Mutating a minibinder against a Roadblock/LAMTOR2 domain protein

The site on this Roadblock/LAMTOR2 domain-containing protein from Komagataella posed a problem of mixed chemistry: a binder had to cover a strip of aliphatic side chains on a helix while accommodating the charged and polar groups among them. All structures and outcomes below were computed, and none was checked by experiment.

Target sequence: MLHSRNIAKVLQQGFKPSQLTDESPLAVALITRDGELLSTAMEKSIISNSQVEGDSSFSKSTLSKNDLKIYSLVAIREYHSYQKTQAESGGKVENWHATTIGERRVLLYSIENTDLLLLSVTRLSYPGDIALIRSQILSETLAAGLQGFKLTAH

Starting binder, 64 residues: NSEIERIFEERLNFIYEELSDPPFSKKKARKFYKLLIKFYPKKDEPILKRVFDEFLKFVEKRNQ

The target's strip comprised I130, L132, I133 and I137, interspersed with D129, R134, Q136 and E140. Its loop residues L20 and E94 and strand residue W96 lay alongside. The binder met this surface with its first two helices. Each mutant was made from the working design, meaning the best so far, and compared with it.

Mutant 1. When introduced into the binder's second helix, F39H had no appreciable effect on predicted binding. The phenylalanine had rested against target G128, D129 and L132. Histidine lost L132 but hydrogen-bonded to the D129 backbone, and binder Y40 also gained a hydrogen bond to D129. Polar gains may have offset the lost hydrophobic contact. F39 was retained.

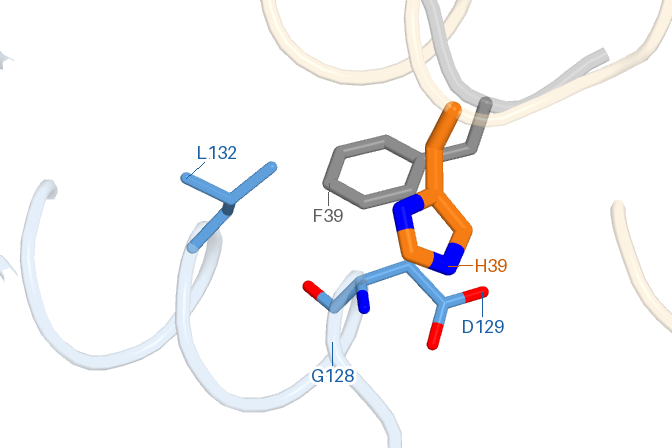
F39H beside target G128, D129 and L132, with the old side chain gray, the new one orange and target residues blue, as in all close-ups. In every panel, a dashed line is a polar contact in that particular model; the description keeps to bonds found in a majority of the models.

Mutant 2. In terms of predicted binding, F32Y in the second helix was neither a gain nor a loss. Tyrosine preserved the phenylalanine's contacts with target I133, Q136 and I137 and added a hydrogen bond to E140. Such a bond replaces bonds to water, which may explain why it brought no net benefit. The mutation was not kept.

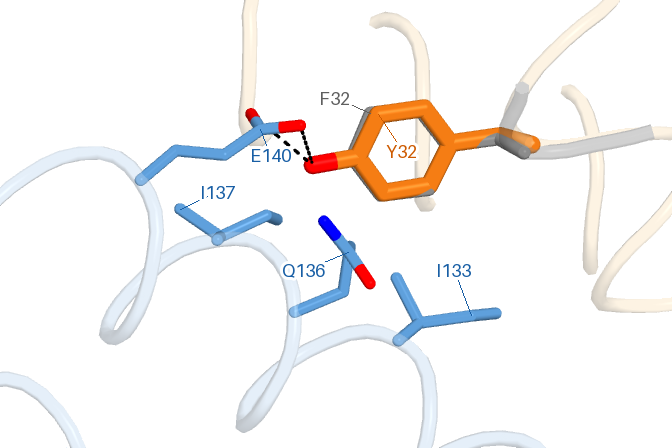
F32Y with target I133, Q136, I137 and E140.

Mutant 3. In silico, F32T left affinity about where it was. The much smaller threonine gave up target I137 but still touched I133 and hydrogen-bonded to Q136, while binder K31 gained a salt bridge with target E112. These polar contacts perhaps compensated for the missing ring. The working design was unchanged.

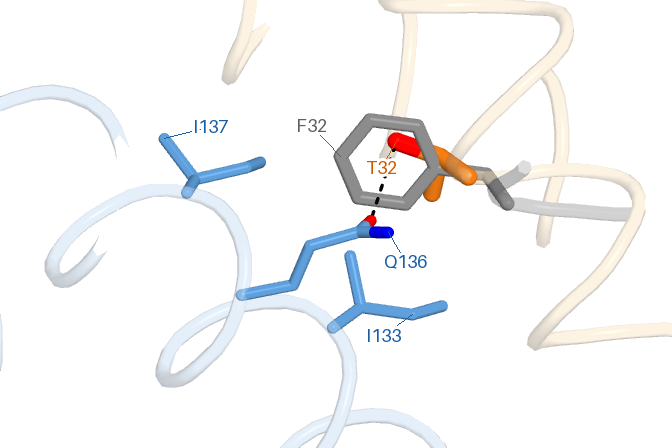
F32T with target I133, Q136 and I137.

Mutant 4. Predicted affinity after L12F, in the first helix, stood above that of the working design. Neither leucine nor phenylalanine made lasting contact with the target. Elsewhere, binder K38 settled against target E94, and binder Y40 against D129, with a hydrogen bond. The larger side chain may have adjusted how the binder's helices sat together, though the contacts did not establish this. L12F was carried forward.

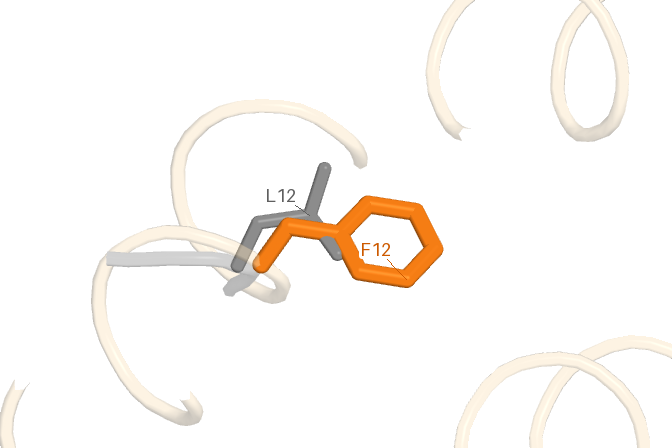
L12F, with no target residue near enough to be drawn.

Mutant 5. Relative to the working design, I15Y in the first helix gave a far poorer predicted binder. Tyrosine touched target I133, as isoleucine had, and added a hydrogen bond to Q136. However, binder F32 lost Q136 and I137, and binder L36 lost I133. The bulky ring apparently crowded its neighbors off the hydrophobic strip. I15 stayed.

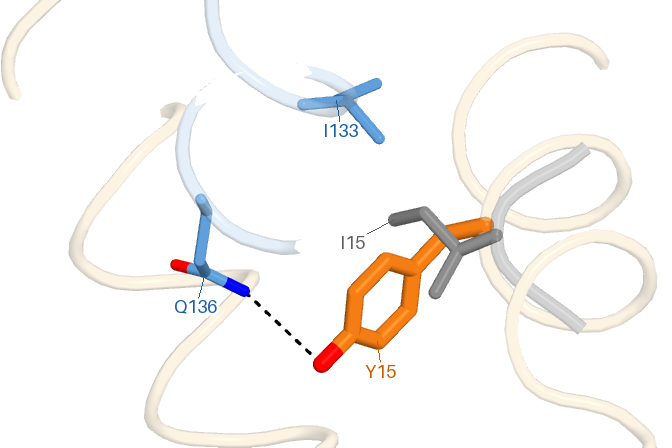
I15Y with target I133 and Q136.

Mutant 6. Introducing Y40H, in the loop after the binder's second helix, improved predicted binding. Tyrosine had both leaned on target D129 and hydrogen-bonded to it; histidine showed only the hydrogen bond. A smaller polar ring may have suited the carboxylate better, but no new contact accounted for the gain. The working design now carried L12F and Y40H.

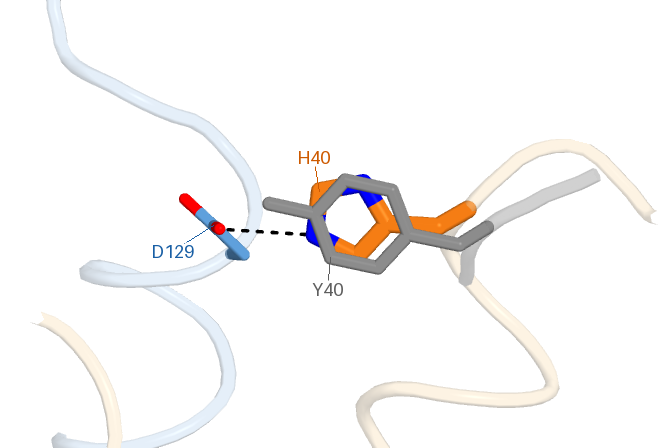
Y40H with target D129.

Mutant 7. For predicted binding, F39N was a long step backward. In the current working design, the phenylalanine lay over target G128 and D129. Asparagine touched D129 and L132 but left G128, and binder L35 lost L132. Since histidine had been tolerated earlier, losing the flat ring seemed a likelier cause than polarity alone. The mutant was dropped.

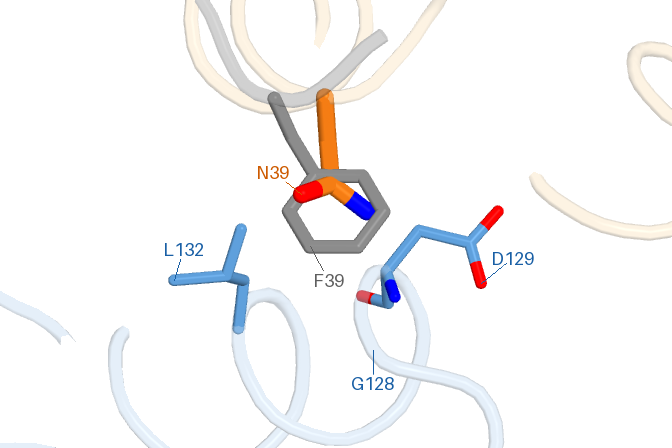
F39N with target G128, D129 and L132.

Mutant 8. In silico, F32Y, now made alongside L12F and Y40H, did not noticeably alter affinity. The ring again covered target I133, Q136 and I137, and the hydroxyl again bonded to E140. The site evidently had room for that group without rewarding it. F32 remained.

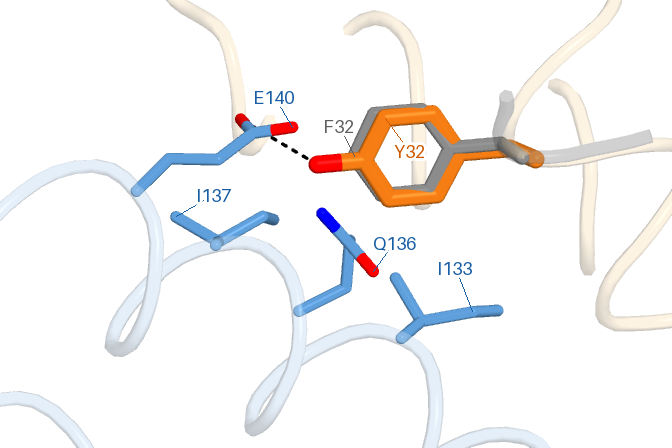
F32Y in the updated binder, with target I133, Q136, I137 and E140.

Mutant 9. Modelled affinity after L36Q, in the second helix, fell far below that of the working design. Leucine had lain against target I133, whereas glutamine touched D129 instead. Trading a hydrocarbon for an amide probably deprived I133 of a matching nonpolar partner. The mutation was rejected.

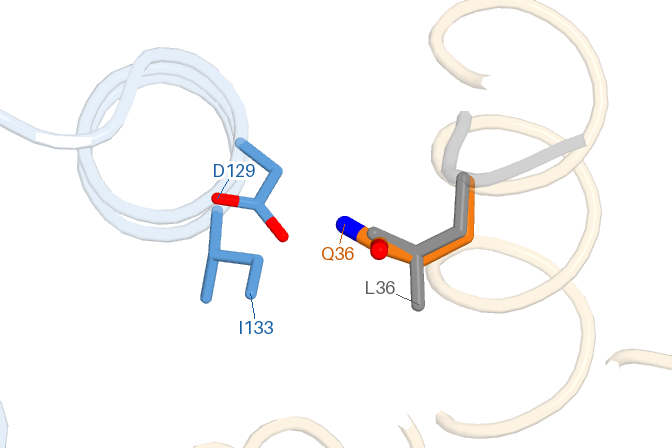
L36Q with target D129 and I133.

Mutant 10. Compared with the working design, L36F made the binder much weaker in the prediction. Phenylalanine kept the leucine's contact with target I133 and also reached D129, so lost contacts did not explain the result. A broad, rigid ring may have fitted poorly in a space suited to branched leucine. L36 was kept.

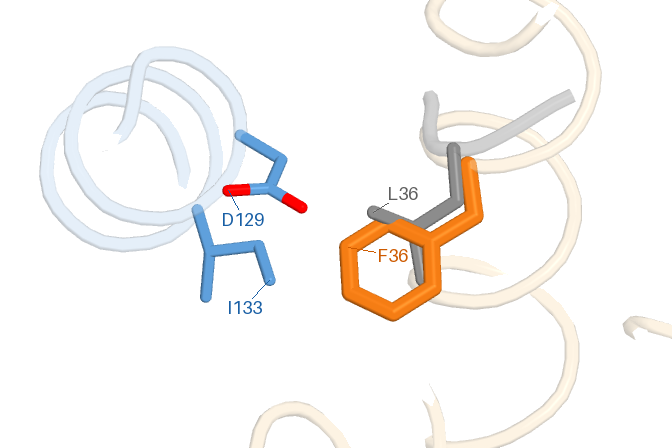
L36F with target D129 and I133.

Mutant 11. When placed in this binder, F32E severely impaired predicted binding. Phenylalanine had covered target I133, Q136 and I137, but the mutant could not be positioned reliably, so its contacts were unknown. Burying a carboxylate beside isoleucines, near the acidic target E140, would plausibly be costly in a way that uncharged threonine and tyrosine were not. The mutant was discarded.

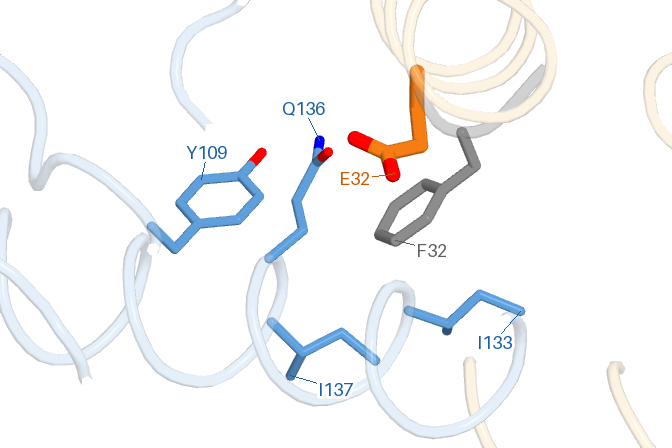
F32E laid onto the earlier design's pose, with target Y109, I133, Q136 and I137.

Mutant 12. In terms of predicted binding, K38A in the second helix was an improvement. Lysine had formed a salt bridge with target E94 in the starting design, but by now simply rested against E94 and W96. Alanine touched both too, while contact with W96 passed from binder L35 to binder F39. Removing a long, flexible chain may have let the phenyl ring approach the tryptophan, and alanine also favors a helix. K38A joined L12F and Y40H.

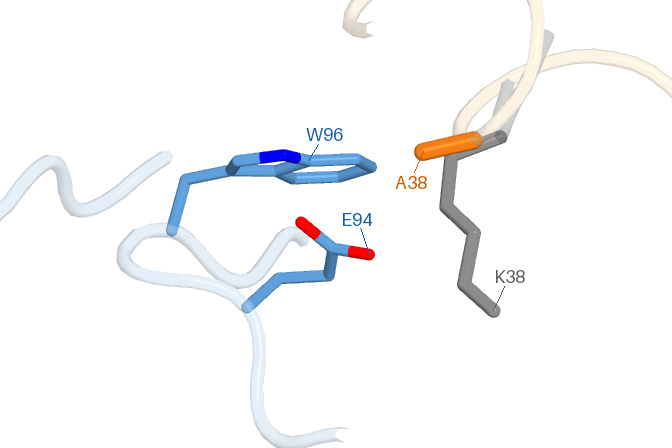
K38A with target E94 and W96.

Mutant 13. In silico, L36Y lowered affinity sharply. Tyrosine retained the leucine's contact with target I133 and added a hydrogen bond to D129, but binder H40 lost its own bond to that aspartate. The hydroxyl may have displaced the histidine, although the similar result with phenylalanine pointed to ring bulk as a shared problem. The working design stood.

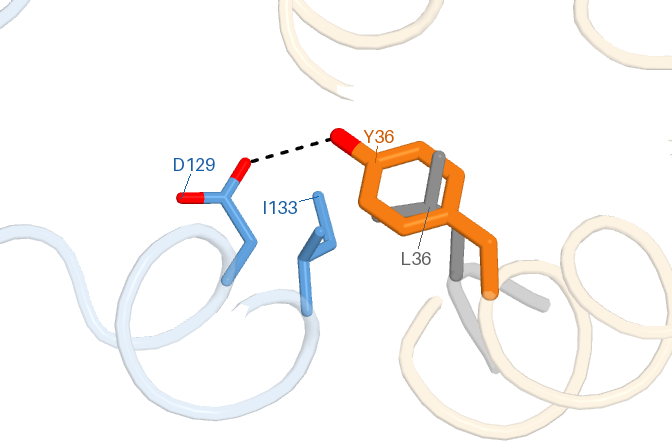
L36Y with target D129 and I133.

Mutant 14. Computed affinity after F39M stood below that of the working design. Methionine reached the same target residues as phenylalanine, namely W96, G128, D129 and L132, and binder L35 regained W96. The contacts therefore did not explain the decline. A flexible chain possibly covered the surface beside glycine and tryptophan less well than a flat ring. F39M was not adopted.

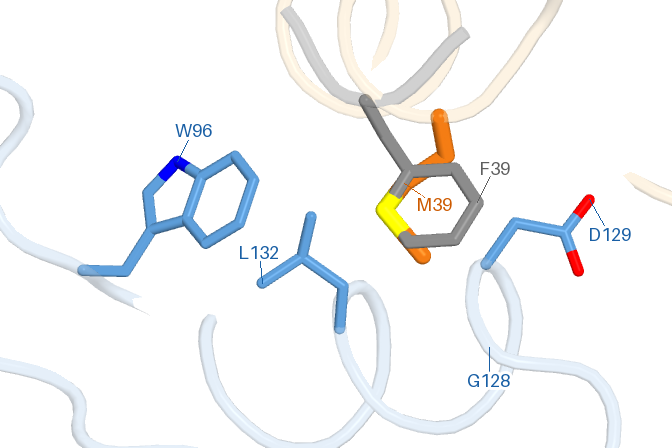
F39M with target W96, G128, D129 and L132.

Mutant 15. Relative to the working design, R11K in the first helix yielded a much poorer predicted binder. Like arginine, lysine touched target D129 and I130 and formed a salt bridge with D129, so the contacts offered no clear cause. Arginine's planar guanidinium can engage both carboxylate oxygens at once, a geometry that lysine may have been unable to replace. R11 was retained.

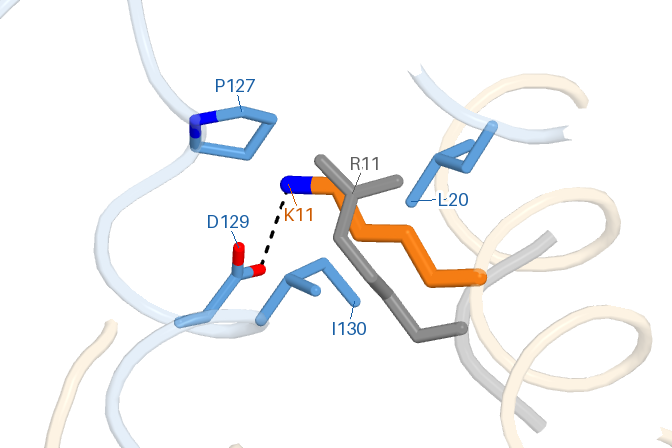
R11K with target L20, P127, D129 and I130.

Mutant 16. Once introduced, F39V greatly impaired predicted binding. Valine still met target D129 and L132 but lost the phenylalanine's contacts with W96 and G128. It was probably too short to span this patch, and its beta-branching is also less favorable in a helix. The mutation was set aside.

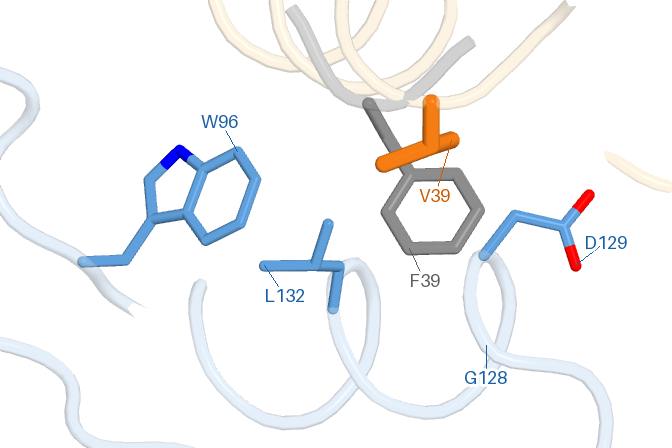
F39V with target W96, G128, D129 and L132.

Mutant 17. For predicted binding, L36F, retested with K38A present, was a large step backward. The ring again touched target D129 as well as the leucine's partner, I133. This time binder L35 moved onto I133, binder F14 lost it, and binder F39 lost W96. The rearrangement supported the inference that a ring here disturbed its neighbors. L36 stayed.

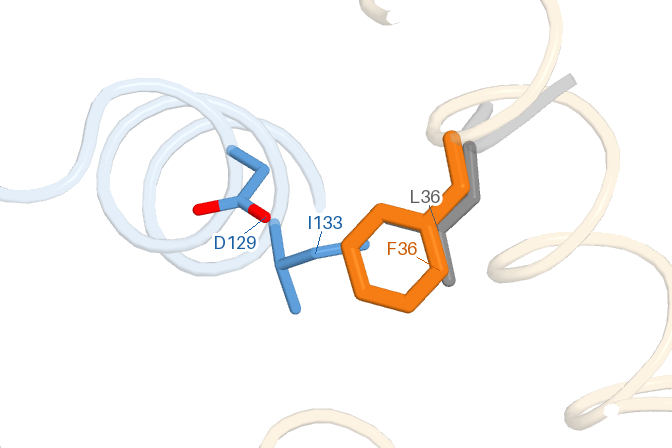
L36F in the K38A-containing binder, with target D129 and I133.

The best design was mutant 12, which combined L12F, Y40H and K38A. Its predicted binding was far better than that of the start, and its interface was modelled with confidence.

Final binder: NSEIERIFEERFNFIYEELSDPPFSKKKARKFYKLLIAFHPKKDEPILKRVFDEFLKFVEKRNQ

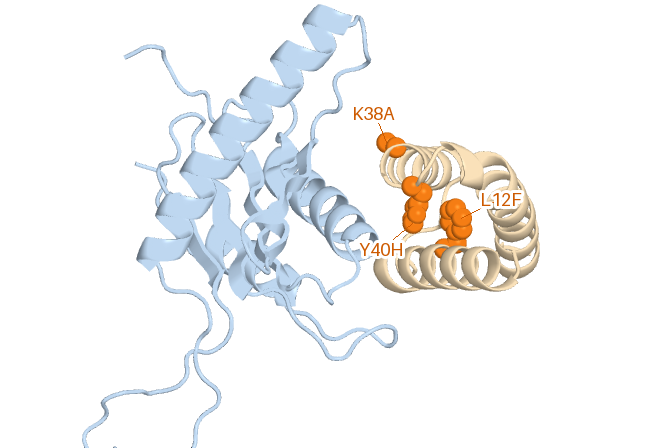
The final complex, with the target pale blue, the binder pale orange and the side chains that differ from the start as orange spheres.

Overall, the predictions favored a close-fitting hydrophobic core around target I133, formed by binder F14, I15, F32 and L36. Aliphatic side chains suited positions 15 and 36: tyrosine at 15, and either a ring or an amide at 36, carried large penalties. Position 32 accepted phenylalanine, tyrosine or threonine, but not glutamate. Position 39 favored a flat ring by target G128, with phenylalanine also reaching W96; histidine matched it in the starting design, whereas methionine, asparagine and valine fell short in later ones.

Around that core, the predictions favored arginine over lysine at 11 and histidine over tyrosine at 40, both facing target D129. They also favored small alanine at 38 beside target W96, and phenylalanine at 12, away from the target. The final interface further included salt bridges from binder E18 to target R134 and binder K31 to target E140, and contacts from binder E10, L19 and L35 to target L20, I137 and L132, respectively, though these positions were never varied. The changes to avoid were those that crowded the core, put an acid into it or shortened its reach at 39, and an added hydrogen bond did not make up for a poor fit.